# Reshaping a helical minibinder against a Gordonia DUF222 protein

The binder covers the N-terminal stretch of its target, a DUF222 domain-containing protein from Gordonia. This surface begins as an acidic loop bearing a phenylalanine and continues into helices rich in alanine and valine, with a few glutamates among them. Every structure here is modeled, and every effect on binding is a prediction drawn from those models, not a measurement.

Target sequence: MRDDDAFDAHGVLADLSPAELAAVIGAAEESLAAAPLGALSEDGLLDLLESRERARRTGVGVDAALLVEISDRGACQRAGYNTMHQLLTQGLRIGEGESRRRRVVAASIGRFTAMTGQRLDPKFPATAQAVADGAIGETHVSVIEEVMDKIPASVDPDERAKAEAMLADAARRLNPAGLTMVGNRI

Starting binder, 69 residues: NERRRRIRRNIREARALIQLLQAAVAYLERELARAGGRRAEEIRRIIRRLKQVIEQLKRLLRRYERALQ

Structure prediction before any mutation:
Amino acid sequence: MRDDDAFDAHGVLADLSPAELAAVIGAAEESLAAAPLGALSEDGLLDLLESRERARRTGVGVDAALLVEISDRGACQRAGYNTMHQLLTQGLRIGEGESRRRRVVAASIGRFTAMTGQRLDPKFPATAQAVADGAIGETHVSVIEEVMDKIPASVDPDERAKAEAMLADAARRLNPAGLTMVGNRI
Amino acid sequence: NERRRRIRRNIREARALIQLLQAAVAYLERELARAGGRRAEEIRRIIRRLKQVIEQLKRLLRRYERALQ
């Protein structure tokens, strides 16, 4: 190691396993929960609020990928549950509504593995990218799914994909209620 | 000079990362106190790995510190 080599903290974190990263996140979250917010300026409080929201949105994608992996491996049965819903509600004590929302998000933006071993594209690729960018949240995904579900099966696949891309783009600028209004006009 | 500024930045970043990883170990040690069986063994493995990374970073930090002297 040379004394003028650039230190790469991001590279060190990137080499950590998912379980190691989860421990780092847990420790940081615990520390933040105990931190005195009164020391922050007004701009600092608003910056933190925005930063926290972006992290929550990125976490939506992480949670979806985890459910996809559990589903692809049939890991619910190994844990003693017949379904993902039972794992979430009985195993993790998540409410029924939240369990449904998380499962819908995973189905919407997740990349499942085909029997050939090939990773499949997300059902809603533009939406998945917006989640990965930290630009939209769980509720945006739910609204997009609801709107897309109302599109008749007879609609051309290219037109369906175009509608999804337009909704995902709009979601980057609108809260979920506004997105619903745009979707009602499609 | 620019080289010395770069080394000082590397020192600050390495120290901050070491502190963060040490906090992660402490967090896991508290979880270990509540865990048993397979879960406890997994937590011990993660702690071991994080301690290895911390030691690697401490060695790197000492090299940076010597280079600044």

Two binder helices face the target. Helix 1 runs from the acidic loop, past target F7, to target E30. Helix 2 returns from target E20 toward the N-terminus. Each mutant is built on the best design so far, called the template, and compared with it. Replacements always refer to the binder.

## 1. L50A

Binding-wise, the L50A mutant is predicted to be severely impaired. In the template, L50 on helix 2 rests against target E20. With alanine there, the binder can no longer be placed reliably on the target. Alanine lacks three of leucine's carbons, so the likely cause is lost nonpolar bulk, either at the interface or between the binder's helices. The template stays.

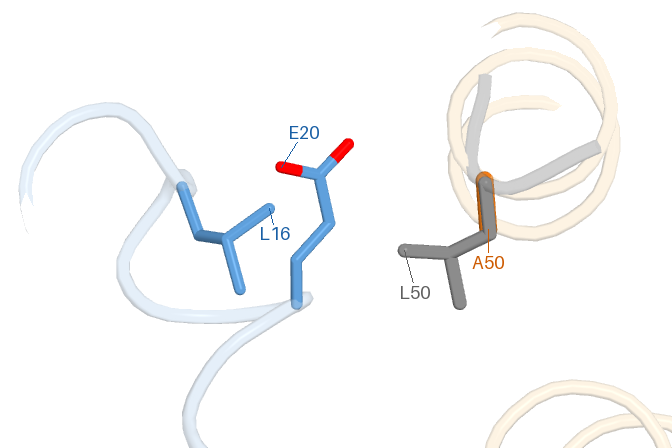
L50A near target L16 and E20, with the old side chain in gray, the new one in orange and target residues in blue. Here and below, any dashes link polar atoms that lie close in one sampled model; only those that persist from model to model count as bonds in the text.

## 2. R3Y+R49H+L50H+A67Y

For R3Y+R49H+L50H+A67Y, the model expects binding to fall sharply. Binder R49 and L50 originally lie against target E20, while binder R3 and A67 sit by target D3. The mutant puts rings at all four positions and yields no dependable complex. Losing L50 again may be enough, although removing two arginines beside acidic residues could also hurt. None of these replacements is kept.

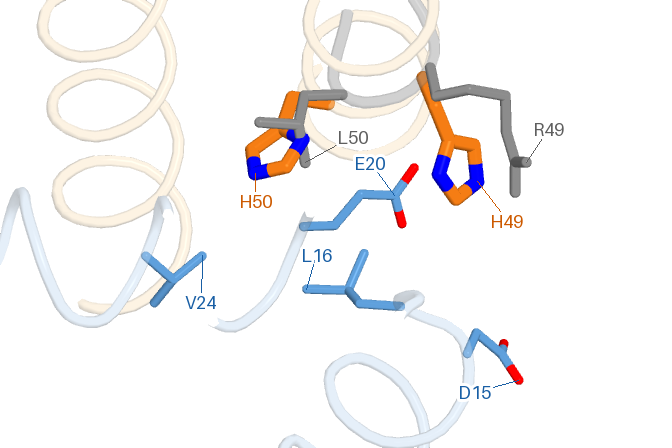
R49H and L50H with target D15, L16, E20 and V24.

## 3. R3Q+E13K+L28A+R30H

Within the binder, the R3Q+E13K+L28A+R30H change greatly decreases predicted affinity for the target. All four positions are on helix 1. In the template, R3 grazes the acidic loop, E13 meets target F7, L28 meets target A23, and R30 forms a salt bridge with target E30. Histidine is shorter than arginine and mostly uncharged, so it would probably give up that bridge. However, the mutant's placement is too uncertain to show new contacts, and no single replacement can be blamed. The template stands.

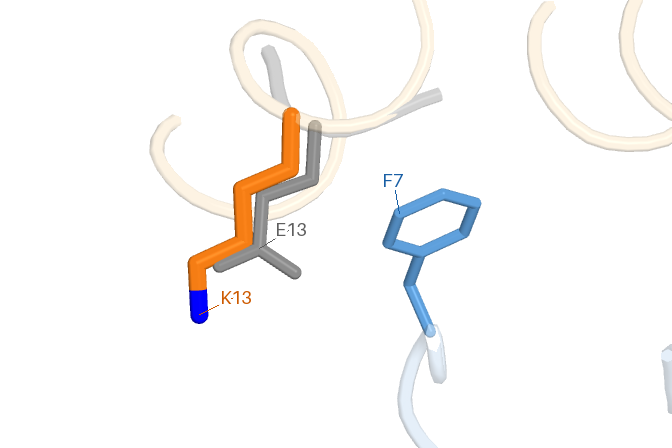
E13K beside target F7.

## 4. E13Q+L20F+R49G+L57F

Under E13Q+L20F+R49G+L57F, modeled affinity goes down steeply. In the template, E13 and L57 touch target F7, L57 also reaches target V12, L20 covers target V24, and R49 lies along target E20. No convincing arrangement emerges for the mutant. The phenylalanines may crowd spaces that suit leucine, and glycine may loosen helix 2, but these effects cannot be separated. The mutant is set aside.

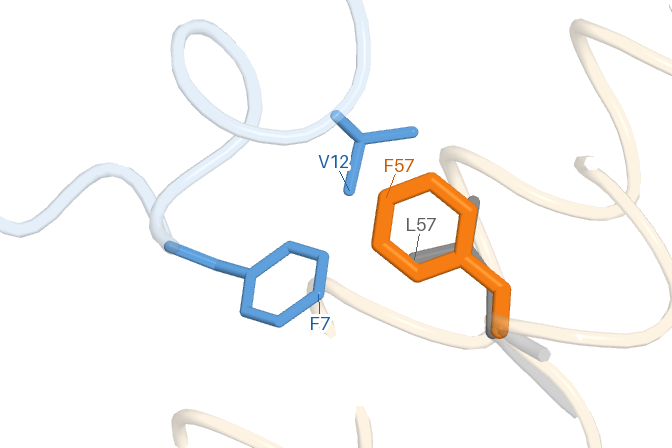
L57F with target F7 and V12.

## 5. R3Q+N10E+A14S+A67L

The computed verdict on R3Q+N10E+A14S+A67L is a large loss. Binder N10 normally hydrogen-bonds to the backbone of target D5 and F7, and joins binder A14 against that phenylalanine. Binder R3 and A67 lie near target D3. The mutant has no trustworthy position on the target. Glutamate cannot donate hydrogen bonds as asparagine does, and it brings negative charge to an acidic loop, while serine adds polarity beside an aromatic ring. Either could contribute, though neither is tested alone. The template is unchanged.

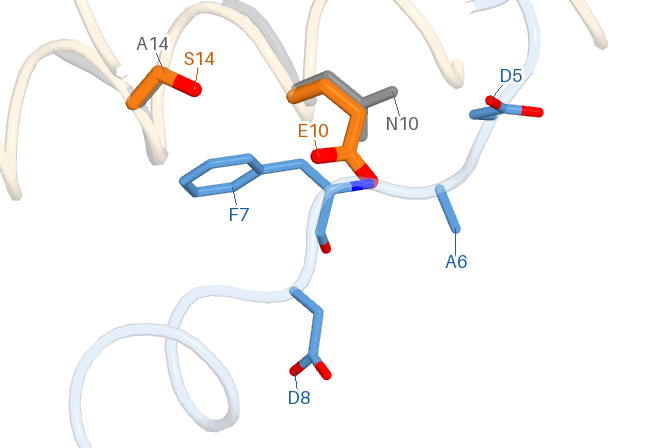
N10E and A14S, laid onto the earlier design's pose, with target D5, A6, F7 and D8.

## 6. R15K

The predicted binding call for R15K is essentially no change. Neither arginine nor lysine at this helix 1 position makes a lasting contact with the target, and the positive charge is preserved. Elsewhere, binder L57 loses target V12 and binder R63 loses target M1, which suggests that those contacts matter little. The template keeps R15.

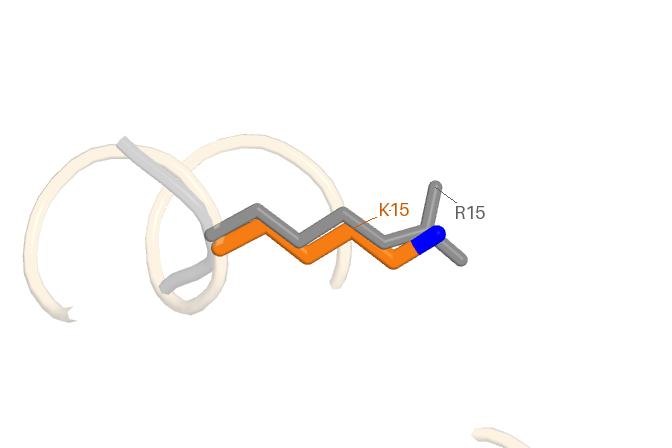
R15K, with no target residue close enough to be drawn.

## 7. R6S+A14V+R15K+R63H

Binding-wise, the R6S+A14V+R15K+R63H mutant is predicted to be improved. Binder S6 settles against target D4, which arginine only brushed. Binder V14 keeps alanine's contact with target F7 and offers more nonpolar surface. On helix 2, H63 trades arginine's contact with target M1 for packing and a hydrogen bond with target D3. Binder N10 gains a hydrogen bond to that aspartate's backbone, and binder Y64 now touches it too, while binder L57 loses target V12.

A closer fit around the acidic loop plausibly explains the gain. The credit belongs to the set, although K15, still out of contact and neutral alone, probably adds little. This mutant becomes the template.

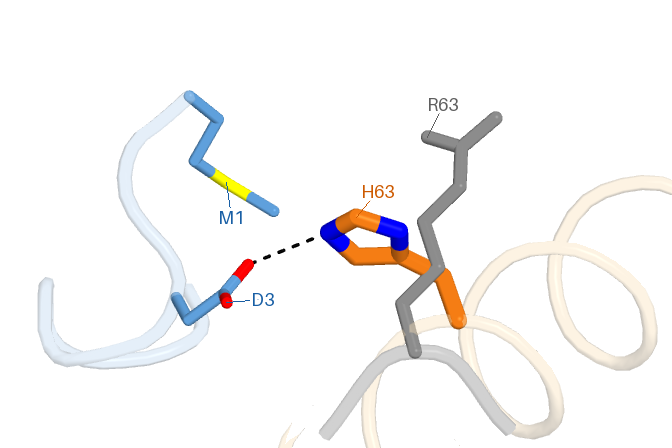
R63H with target M1 and D3.

## 8. A67I

For A67I, the model expects binding to fall. Alanine near the end of helix 2 sits against target D3, whereas isoleucine finds no stable contact. Helix 1 suffers too: R3 loses a salt bridge with target D3, I7 parts from the same residue, and S6 leaves target D4. The bulkier, branched side chain may displace the loop from both helices. A67 is retained.

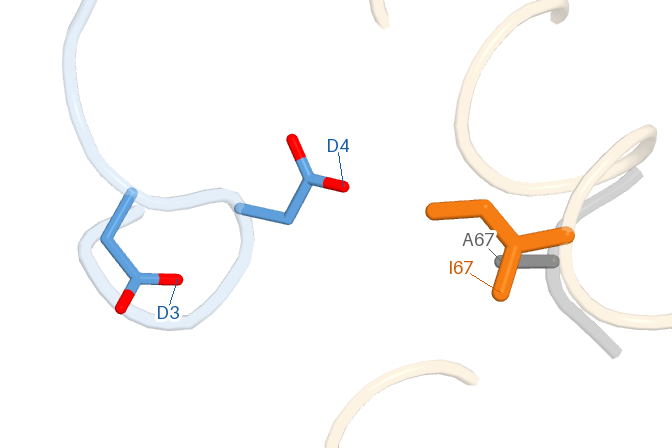
A67I with target D3 and D4.

## 9. R9A

Within the binder, the R9A change does not appreciably alter predicted affinity. Position 9 on helix 1 has no persistent target partner with either side chain. Binder I7 picks up target D4 and binder Y27 lets go of target A23, with little net effect. A positive charge that engages nothing appears dispensable, even against an acidic target. The template keeps R9.

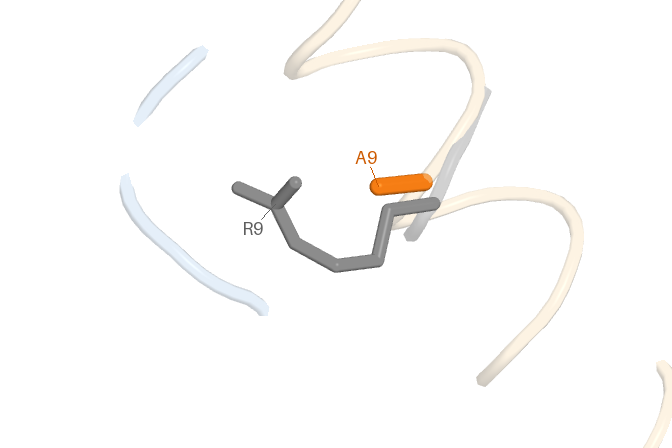
R9A, with no target residue near enough to appear.

## 10. L50S

Under L50S, computed affinity goes down sharply. The template's leucine lies against target E20, but with serine the model cannot settle on a bound arrangement. Serine is small and polar, and its hydroxyl evidently offers no compensation. Together with L50A, this points to a need for a substantial hydrophobic side chain here. L50 stays.

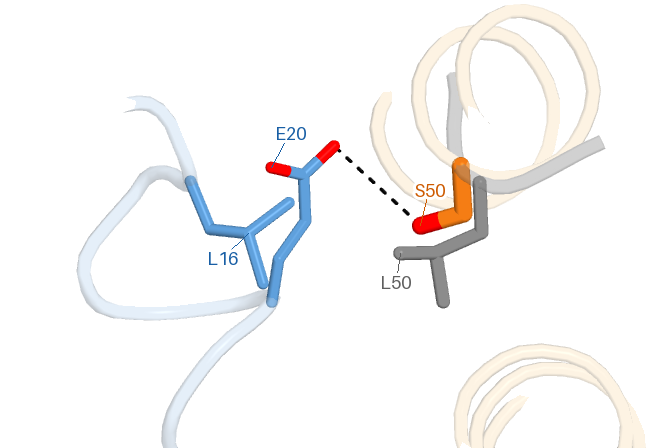
L50S with target L16 and E20.

## 11. R3K

The modeled verdict on R3K is neutral. Arginine at the start of helix 1 forms a salt bridge with target D3 and leans on target D4. Lysine keeps only the latter contact, and binder I7 also reaches target D4. This particular bridge therefore seems optional, at least while the positive charge remains. The template keeps R3.

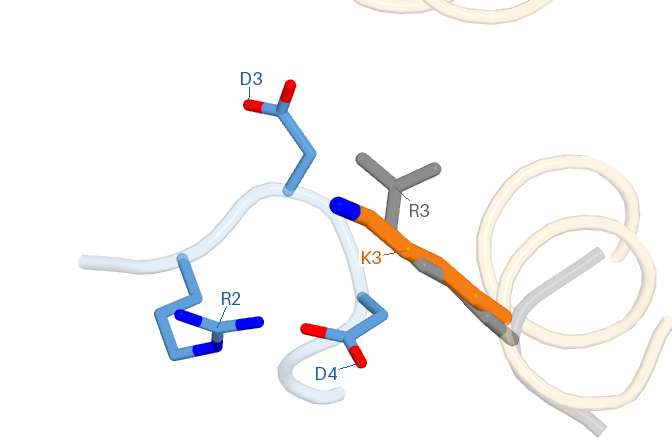
R3K with target R2, D3 and D4.

## 12. L28A

The predicted binding call for L28A is a gain. Leucine on helix 1 touches target A23, while alanine makes no sustained target contact. Meanwhile, binder L50 on helix 2 gains a contact with target L16. Trimming one side chain may let the binder settle so that these two leucines meet. The same replacement appeared in mutant 3, whose loss now seems more likely to reflect its other replacements or the earlier template. L28A is carried forward.

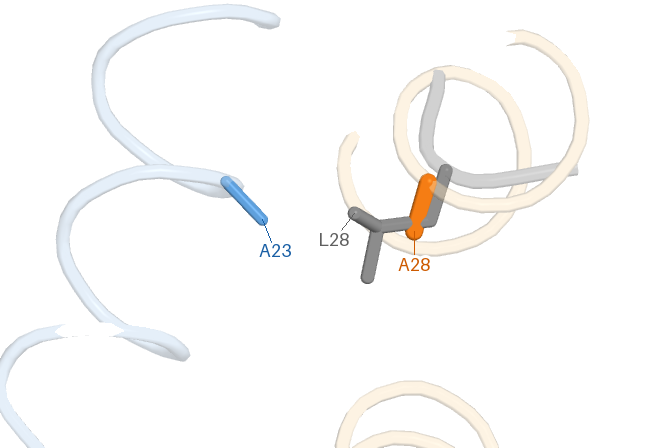
L28A beside target A23.

## 13. A23V

Binding-wise, the A23V mutant is predicted to be impaired. Binder A23 on helix 1 only skims target A27. Valine skims both target A27 and S31 without seating firmly, and binder A24 loses its contact with target A23. The added bulk may hold the helices slightly apart, or valine's weaker preference for helices may matter. These light contacts do not settle the cause. The template keeps alanine.

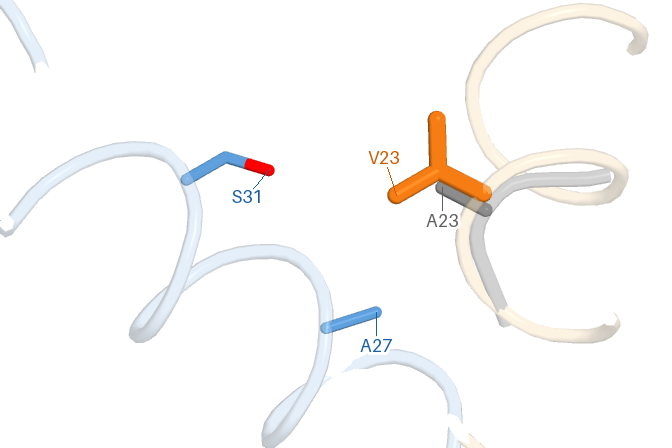
A23V with target A27 and S31.

## 14. L20Y

For L20Y, the model expects binding to fall a long way. Leucine on helix 1 makes a hydrophobic contact with target V24, and tyrosine holds no consistent contact at all. Its long, rigid ring and polar tip probably fit poorly against this surface of small nonpolar residues. The loss in mutant 4, which included L20F, agrees with that reading without proving it. L20 remains.

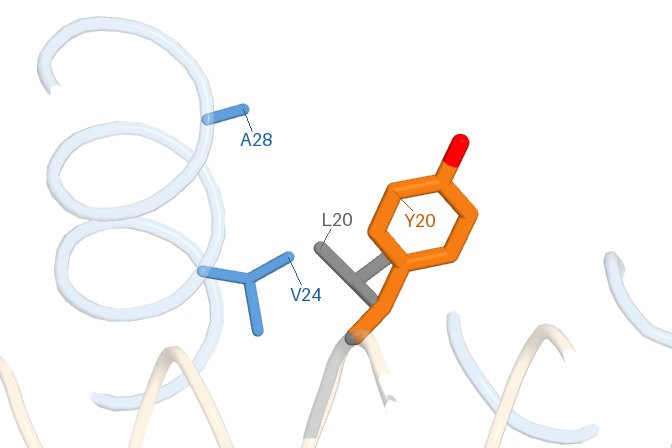
L20Y with target V24 and A28.

## 15. Y27K

Within the binder, the Y27K change increases predicted affinity for the target. Tyrosine on helix 1 spans target A23, G26, A27 and E30, and lysine keeps all but the first. Binder L20 gains target A28, while binder A24 loses target A23. Lysine's flexible chain may follow the flat glycine and alanine surface more easily. Its charge should also suit target E30, although no salt bridge between them is modeled. This mutant becomes the template.

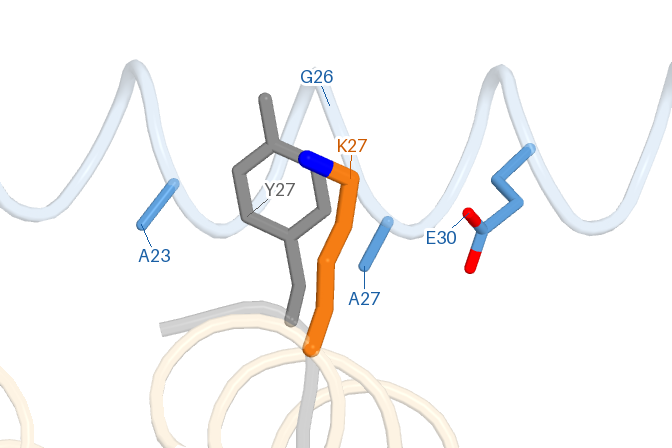
Y27K with target A23, G26, A27 and E30.

## The resulting design and the target's preferences

The best design carries R6S+A14V+R15K+Y27K+L28A+R63H. It is predicted to bind far better than the starting binder, and its interface is modeled with confidence.

Final sequence: NERRRSIRRNIREVKALIQLLQAAVAKAERELARAGGRRAEEIRRIIRRLKQVIEQLKRLLRHYERALQ

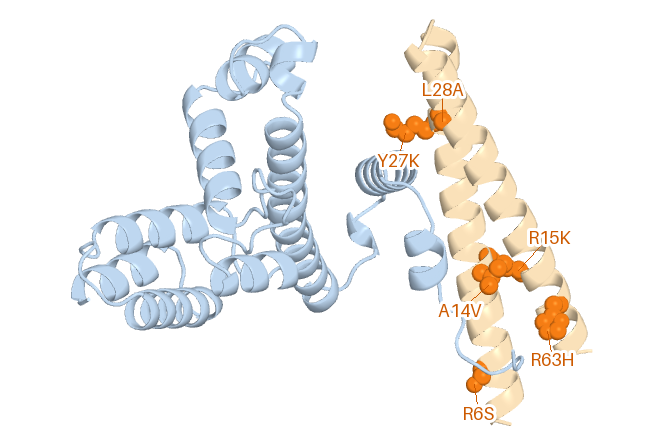
The whole final complex, with the target in pale blue, the binder in pale orange and side chains that differ from the start as orange spheres.

At the target's acidic loop, the predictions favor compact polar side chains: binder N10 for backbone hydrogen bonds, H63 at target D3 and S6 at target D4, though none was varied alone. Nearby, binder position 67 does better as alanine than as isoleucine. Target F7 sits in a largely aliphatic cradle formed by binder V14, L17, L57 and L60.

Along the target's helices, the predictions favor leucine at binder position 20, against target V24 and A28, and at position 50, against target L16. They also favor alanine at binder positions 23 and 28, and lysine at 27. Binder R30 and R49 complete the modeled interface with salt bridges to target E30 and E20, respectively.

The models argue against shrinking binder L50, putting tyrosine at position 20, or adding branched bulk at 23 or 67. Lone replacements at noncontacting binder positions 9 and 15 offer no predicted benefit.